Reading a minibinder interface on an aphid BTB domain

The binder covers a patch of short helices and loops on a BTB domain-containing protein from the pea aphid, Acyrthosiphon pisum. This surface mixes nonpolar and aromatic side chains with polar ones, including some glutamates. The binder is a 91-residue miniprotein that meets it mainly through its first and third helices.

Target sequence: MQNTKQIPESSRCEPAKYEYKKSSYVEIYDVLQSLRKDEILCDIKLETDDGGVIFGHKVVFASASPYFHAMFTNFSEKNQDLVVIKELDSSALHILIDFIYSGKIIITESHVQVLLLPAANLLQLEEVKEACCNFL

Starting binder sequence: NKKRLERYQKIIKIPTFFARISKEETPEEFAEKLNEFLKELDIEDEEIRKALKNTIESFIDYGFIEKEDMKEVVSQIEDEKWRKFLEEILQ

Co-folded model of the target and the binder:
């Protein structure tokens, strides 16, 4: 009478690891917004036909907008630091850039259809486009 | 100087063109607009080709243009040189 026992075929010890995951990244954007308002580390100037001027960070603009991403990477070899945006109201641009850095936007009847929605369409800010359409 | 300014102005128009294409447009409507826009661009200018490639890739990467839809649009491009270049981008 033979008594045979099989050891479980797969008994592997995985390397120990620990994953930590932040629940939010909002505080990073609070710092970036402060840097933008103080004009610290800004590498781009946006100018509108009505004379508006906004300073900011190419990487922040590009991360939020394929329009800005394409615009800034199309000229990377020329070290571009100025973009003139035609057909945008400076107040609409200020509102949208502030949204990019803060995630907050206030939409009013006085500006939504004529100024804000066209600007959000150009910049391809889908959340703003949806918010404007829901307000209308 | 004059040539560099004209190139700069064309490169700026490229992201604007793609941003203004409605997601509700059919591939045929998109192709019609793109055929007209490409007439304004010099295919022999390397910087223009780079800007067009980069813009299309950016809009695909952000999910505003589906790659397969863009392939359908490109199949309807009339200019053979432009069509072959754009097909190469999308492989």
């Amino acid at each position: 009478m033979q008594n045979t026992k099989q050891i479980p075929e797969s008994s592997r010890c995985e390397p120990a690891k620990y994953e930590y995951k932040k629940s939010s990244y909002v505080e990073i954007y609070d710092v970036l917004q402060s840097l933008r308002k103080d004009e610290i580390l800004c590498d781009i100037k946006l100018e509108t036909d009505d004379g508006g001027v906004i300073f900011g960070h190419k990487v922040v603009f590009a991360s939020a907008s394929p329009y800005f991403h394409a615009m800034f990477t199309n000229f990377s070899e020329k070290n571009q630091d100025l973009v003139v945006i035609k057909e945008l109201d400076s107040s609409a641009l200020h509102i949208l850039i502030d949204f990019i850095y803060s995630g907050k936007i206030i939409i009013t009847e006085s500006h939504v259809q004529v100024l804000l929605l066209p600007a959000a369409n150009l910049l391809q800010l889908e959340e703003v486009k949806e918010a404007c359409c829901n307000f209308l | 100087n004059k040539k560099r300014l004209e190139r700069y102005q064309k490169i700026i128009k490229i992201p604007t063109f793609f941003a203004r294409i409605s997601k509700e447009e059919t591939p045929e409507e998109f192709a019609e607009k793109l055929n007209e826009f490409l007439k304004e661009l010099d295919i022999e200018d390397e910087e223009i080709r780079k800007a067009l490639k980069n813009t299309i890739e950016s809009f695909i990467d952000y999910g505003f243009i589906e790659k397969e839809d863009m392939k359908e649009v490109v199949s309807q491009i009339e200019d053979e040189k432009w069509r072959k270049f754009l097909e190469e981008i999308l492989q």

Binder helix 1 runs from target Phe75 past Met71, Ala70 and Tyr67 to Leu122, while helix 3 lies along target Pro66, His69 and Asn74. All structures and binding outcomes here are computational estimates, and none has been measured. Each variant makes one swap in the current lead, the best design so far, which at first is the starting binder.

Binder Ile11, on helix 1, rests against target Asn74 and Phe75. Is the I11D variant worse at binding than the current lead?

Prediction: Yes, far worse, and the swap is dropped. The model cannot place this variant on the target with confidence. Aspartate likely fails because it removes a nonpolar contact and sets a negative charge beside a phenyl ring.

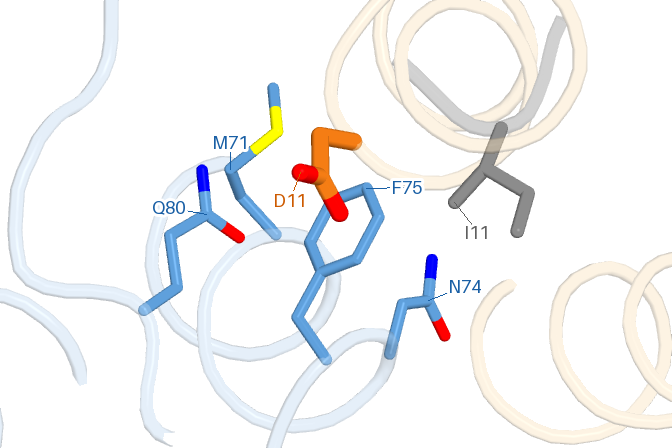
I11D laid onto the earlier design's pose near target Asn74 and Phe75, with the old side chain gray, the new one orange and target residues blue. These views use one predicted model apiece and draw its polar contacts as dashes; the text follows the consensus of the predictions, so the two can differ.

Farther along helix 1, binder Ala19 touches target Leu122 and hydrogen-bonds through its backbone to target Gln124. Does binding go down after A19L?

Prediction: Yes, it goes down sharply, so alanine stays. No reliable bound arrangement emerges. A backbone hydrogen bond requires a close approach, which probably leaves too little room for leucine.

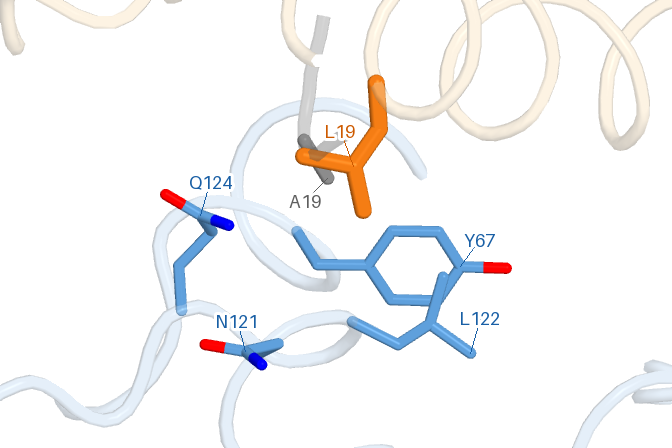
A19L beside target Tyr67, Asn121, Leu122 and Gln124.

Binder Ile12, on helix 1, lies against target Met71 and Phe75. Is I12Q an improvement or a regression?

Prediction: An improvement, and this variant becomes the current lead. Gln12 touches the same residues, so the contacts alone do not explain the gain. Perhaps glutamine's flexible carbon chain preserves the packing while its amide suits a partly exposed site.

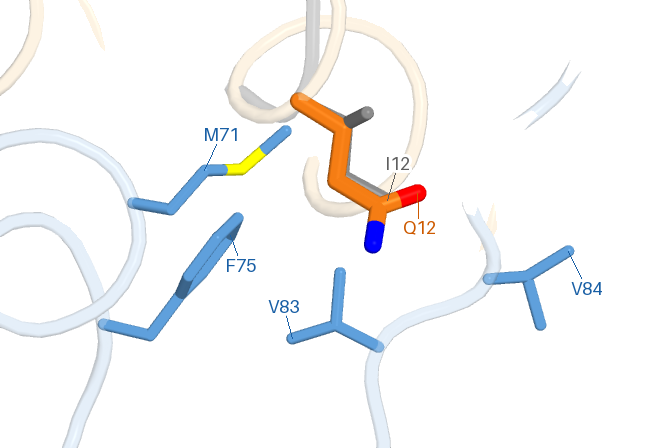
I12Q with target Met71, Phe75, Val83 and Val84.

On helix 3, binder Asn54 hydrogen-bonds to target Thr73 and Asn74. Imagine a binder that differs from the current lead only by N54Y. How would its affinity compare?

Prediction: Much lower affinity, and asparagine is retained. The modelled complex is too uncertain to read. A large ring probably cannot reproduce the short polar links of the amide, and it may crowd the target helix.

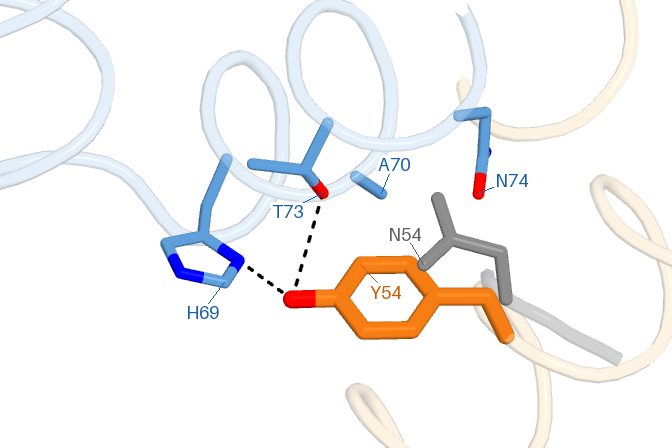
N54Y near target His69, Ala70, Thr73 and Asn74.

Binder Pro15, within helix 1, nestles against target Tyr67, Ala70 and Met71. What happens to binding with P15L?

Prediction: It gets much weaker, so the current lead stands. The variant has no dependable placement on the target. Leucine matches the nonpolar character of this spot, but it likely reaches too far for a space that fits proline's compact ring.

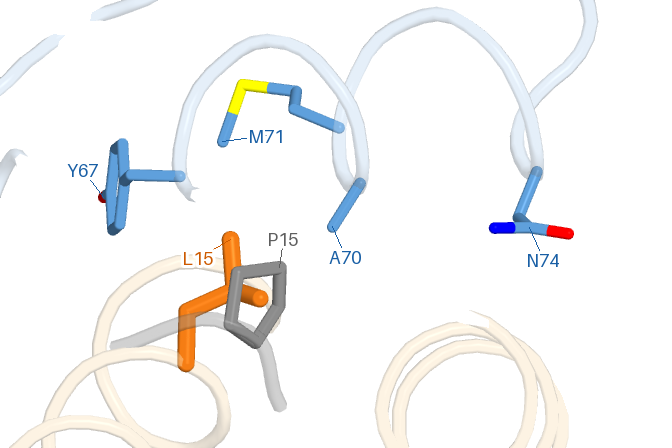
P15L with target Tyr67, Ala70 and Met71.

P15Y puts an aromatic ring in place of that same binder proline, which faces target Tyr67, Ala70 and Met71. Does it make the binder stick better?

Prediction: No, it makes binding far worse, and proline stays. Again the model finds no convincing complex. Any benefit from pairing with target Tyr67 is presumably outweighed by the added bulk between the helices.

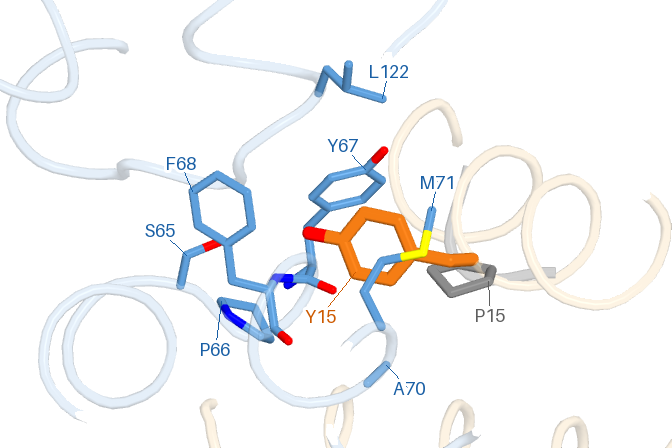
P15Y overlaid on the earlier design's pose, among target Pro66, Tyr67, Ala70, Met71 and Leu122.

Binder Tyr62, on helix 3, contacts target Ser65, Pro66 and His69 and hydrogen-bonds to the backbone of target Ala62. Is the Y62F variant, which lacks the hydroxyl, worse at binding?

Prediction: Yes, it is worse, and it is set aside. Phe62 keeps target Pro66 and His69 but loses Ser65 and the hydrogen bond. Elsewhere, binder Tyr8 and Arg20 gain contacts, while binder Thr16 leaves target Leu122. The missing hydroxyl bond is the simplest explanation for the decline.

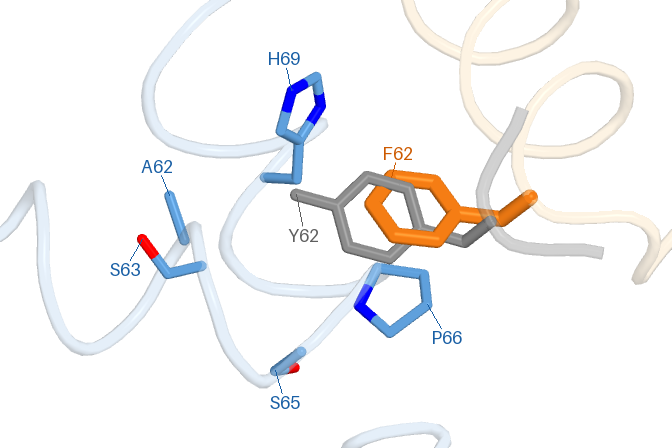
Y62F beside target Ala62, Ser65, Pro66 and His69.

P15V gives the binder a residue close to proline in size where Pro15 meets target Tyr67, Ala70 and Met71. Does binding go down?

Prediction: Yes, it goes down, though less steeply than with leucine or tyrosine, and the swap is not kept. Val15 retains proline's partners, and binder Tyr8 and Gln12 pick up contacts. On helix 3, however, binder Ala51, Thr55 and Phe59 lose their packing against target Asn74, Ala70 and Tyr67, respectively. This suggests that fitting valine in shifts the binder at the other helix's expense.

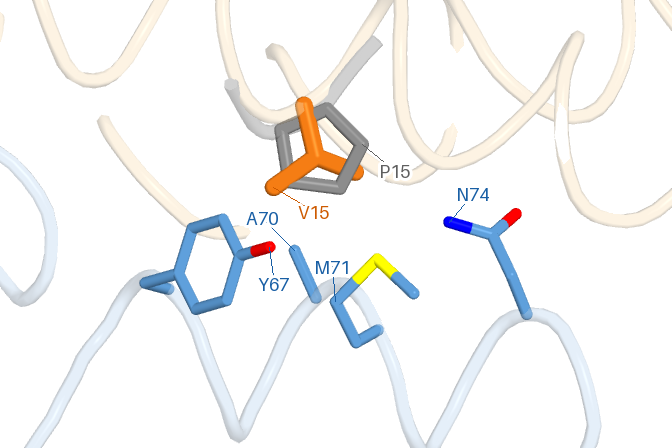
P15V near target Tyr67, Ala70, Met71 and Asn74.

Binder Arg20, on helix 1, forms a salt bridge with target Glu87, and R20D reverses its charge. Is that an improvement or a regression?

Prediction: Neither; it performs on par, and the current lead keeps arginine. Asp20 makes no lasting contact with the target. The salt bridge seems to contribute little, as often happens when water competes for both charges.

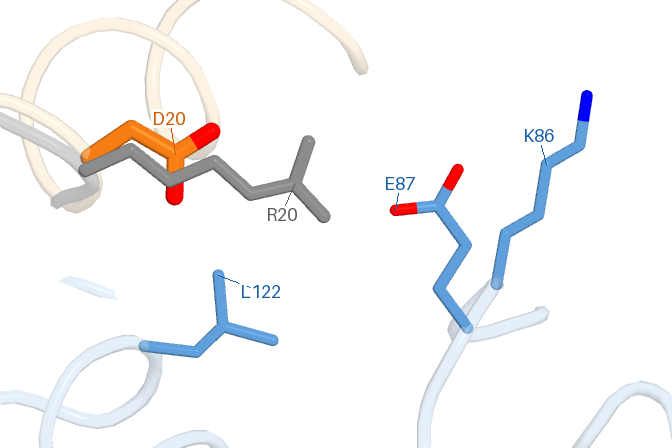
R20D with target Lys86, Glu87 and Leu122.

In the loop after helix 3, binder Phe64 leans on target Pro66, Gln124 and Glu126. Picture the current lead with F64K as its only change. How would the affinity compare?

Prediction: Higher affinity, so F64K joins I12Q in the current lead. Lys64 still touches target Pro66 and Gln124 and adds a hydrogen bond to the Gln124 backbone. Binder Ser58 also gains one to the backbone of target Pro66. Lysine plausibly suits this spot because its carbon chain can pack while its amine offers a polar partner near an acidic residue.

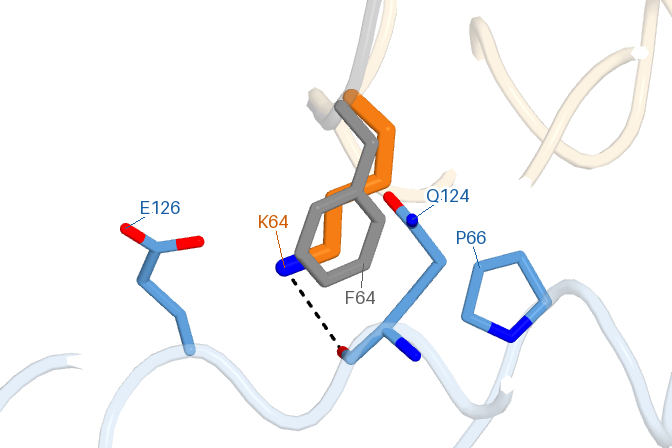
F64K beside target Pro66, Gln124 and Glu126.

Binder Ile11 presents a branched, nonpolar side chain to target Asn74 and Phe75. What happens to binding if I11Y makes it aromatic?

Prediction: Binding gets far weaker, and isoleucine remains. Tyr11 finds no stable partner, and binder Gln12 loses target Phe75. Other contacts rearrange, including a new salt bridge from binder Lys64 to target Glu126. The ring probably cannot sit where isoleucine does, which loosens the packing around target Phe75.

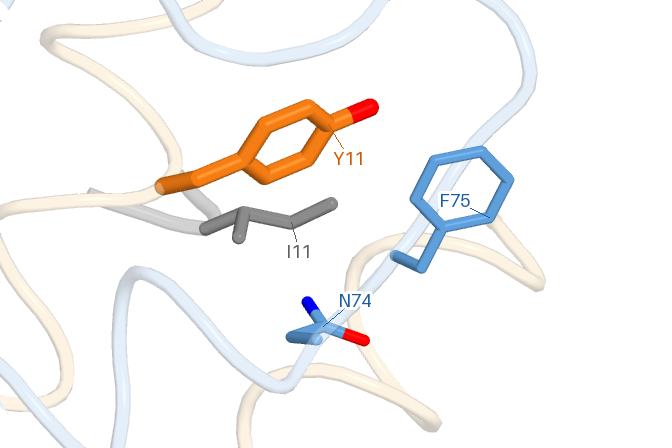
I11Y near target Asn74 and Phe75.

Binder Ala19 sits against target Leu122, with its backbone bonded to target Gln124. Does A19T, which adds a hydroxyl and a methyl group, make the binder stick better?

Prediction: No, binding is much worse, and the swap is discarded. There is no trustworthy complex to inspect. Even this modest enlargement appears to be too much, and threonine's branching near the backbone is also less favorable in a helix.

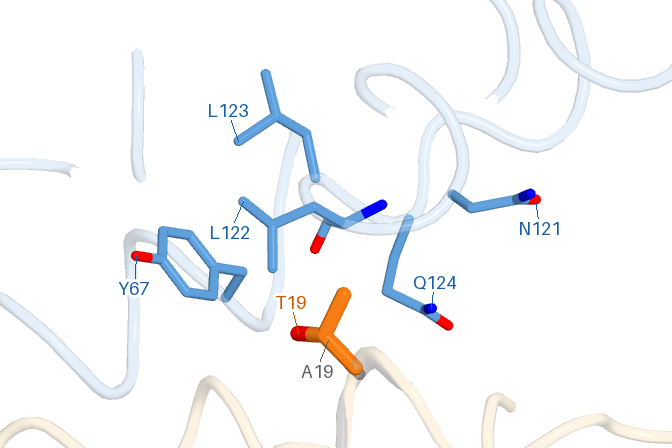
A19T placed on the earlier design's pose, near target Asn121, Leu122 and Gln124.

Binder Thr16, on helix 1, only grazes target Tyr67 and Leu122. Is the T16M variant worse at binding than the current lead?

Prediction: No, it is about equivalent, and threonine stays. Met16 settles against target Leu122, but a fuller nonpolar contact here apparently brings no net benefit.

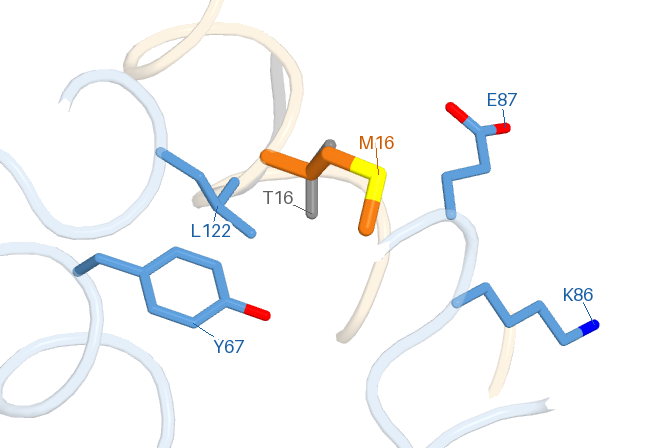
T16M with target Tyr67, Lys86, Glu87 and Leu122.

A19H replaces the methyl of binder Ala19, next to target Leu122 and Gln124, with a ring capable of hydrogen bonding. Does binding go down?

Prediction: Yes, by a wide margin, leaving the current lead unchanged. The model cannot settle on a bound position. Leucine, threonine and histidine differ in chemistry but are all larger than alanine, so size is the likely common problem.

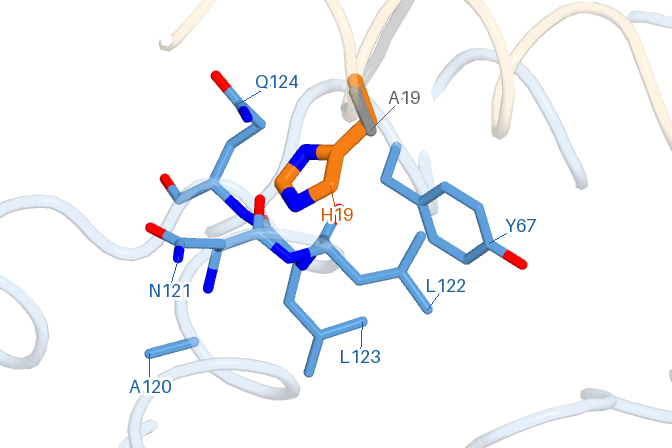
A19H laid onto the earlier design's pose, with target Tyr67 and Ala120 through Gln124.

Binder Tyr62 still bonds to the backbone of target Ala62 and touches target Ser65, Pro66 and His69. With Lys64 now nearby in the binder, is Y62F an improvement or a regression?

Prediction: A regression, so tyrosine is kept. Phe62 contacts target Ser63, Ser65, Pro66 and His69, but cannot make the Ala62 bond. Among other shifts, binder Ser58 loses its bond to target Pro66. A predicted decline in both backgrounds suggests that ring packing does not replace the hydroxyl.

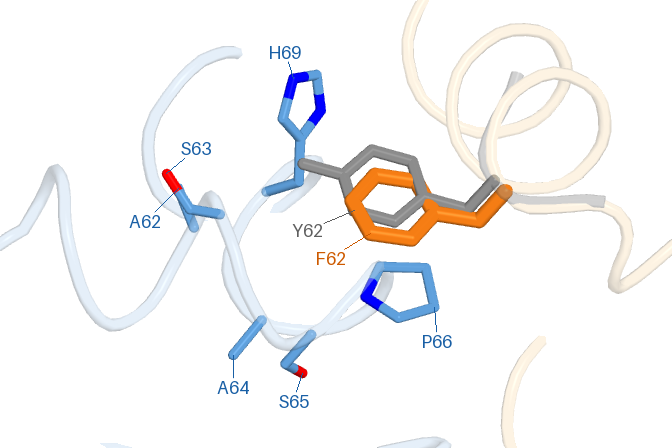
Y62F alongside target Ala62, Ser63, Ser65, Pro66 and His69.

Near the beginning of helix 1, binder Arg4 just brushes target Glu77. Suppose the only change is R4N. How would the affinity compare?

Prediction: Higher affinity, and R4N is carried forward with I12Q and F64K. Asn4 has no persistent contact with the target, so the contacts leave this gain unexplained.

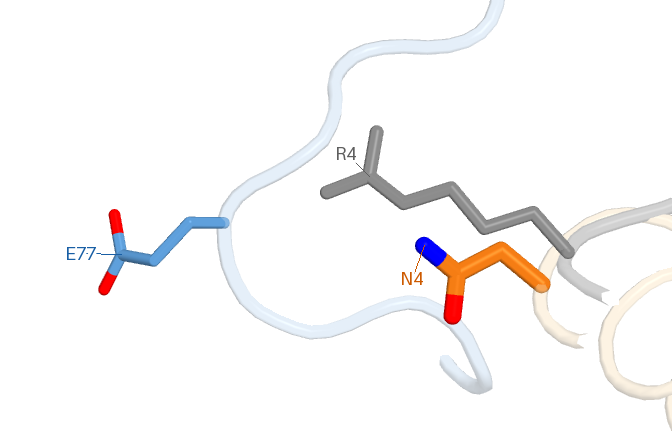
R4N near target Glu77.

Binder Tyr8, on helix 1, rests on target Phe75. What happens to binding with Y8D?

Prediction: It is roughly unchanged, and the current lead keeps tyrosine. Asp8 still touches target Phe75. Binder Gln12 gains a bond to the backbone of target Val84 and binder Ala19 packs against target Gln124, while binder Arg20 loses its salt bridge. These shifts may cancel, or the ring may simply matter little.

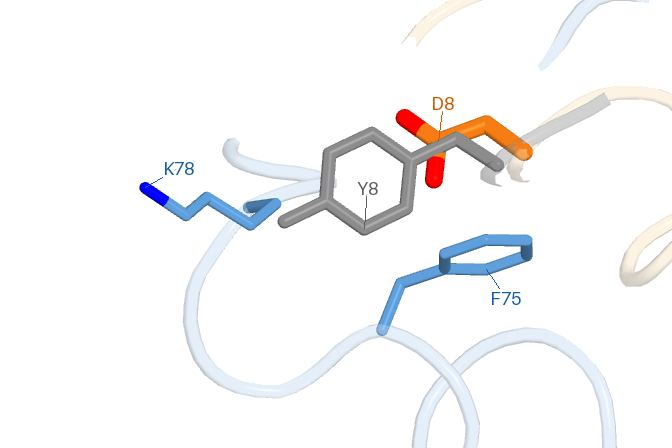
Y8D beside target Phe75 and Lys78.

The best design overall combines R4N, I12Q and F64K. It is predicted to bind far better than the starting binder, and its interface is modelled with confidence.

Final binder sequence: NKKNLERYQKIQKIPTFFARISKEETPEEFAEKLNEFLKELDIEDEEIRKALKNTIESFIDYGKIEKEDMKEVVSQIEDEKWRKFLEEILQ

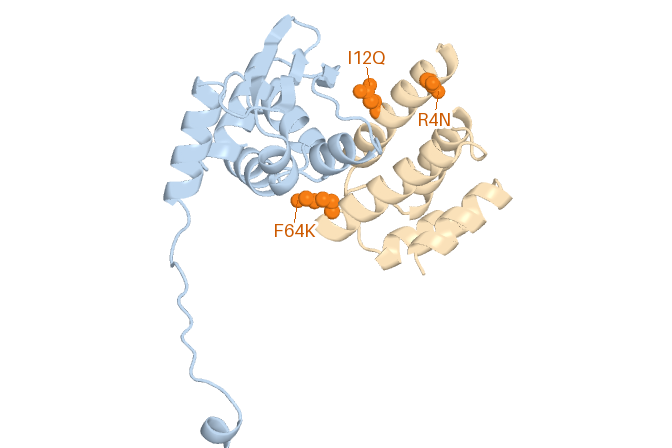
The whole final complex, with the target pale blue, the binder pale orange and the side chains that differ from the start as orange spheres.

The predictions favor a close fit along binder helix 1: isoleucine at position 11 against target Asn74 and Phe75, compact proline at 15 against target Tyr67, Ala70 and Met71, and tiny alanine at 19 beside target Leu122 and Gln124. On helix 3 they favor specific hydrogen bonds, from the amide of binder Asn54 to target Thr73 and Asn74, and from the hydroxyl of binder Tyr62 to the backbone of target Ala62. Binder Thr55, Ser58 and Phe59 also line the modelled interface, though no variant tests them.

Around that core, the predictions favor polar side chains that can still pack, namely glutamine at binder position 12 and lysine at 64, along with asparagine over arginine at 4. They are indifferent to the swaps tried at binder positions 8, 16 and 20. They argue against enlarging binder Pro15 or Ala19, putting aspartate or tyrosine at 11, trading Asn54 for a bulky ring, and removing the hydroxyl of Tyr62.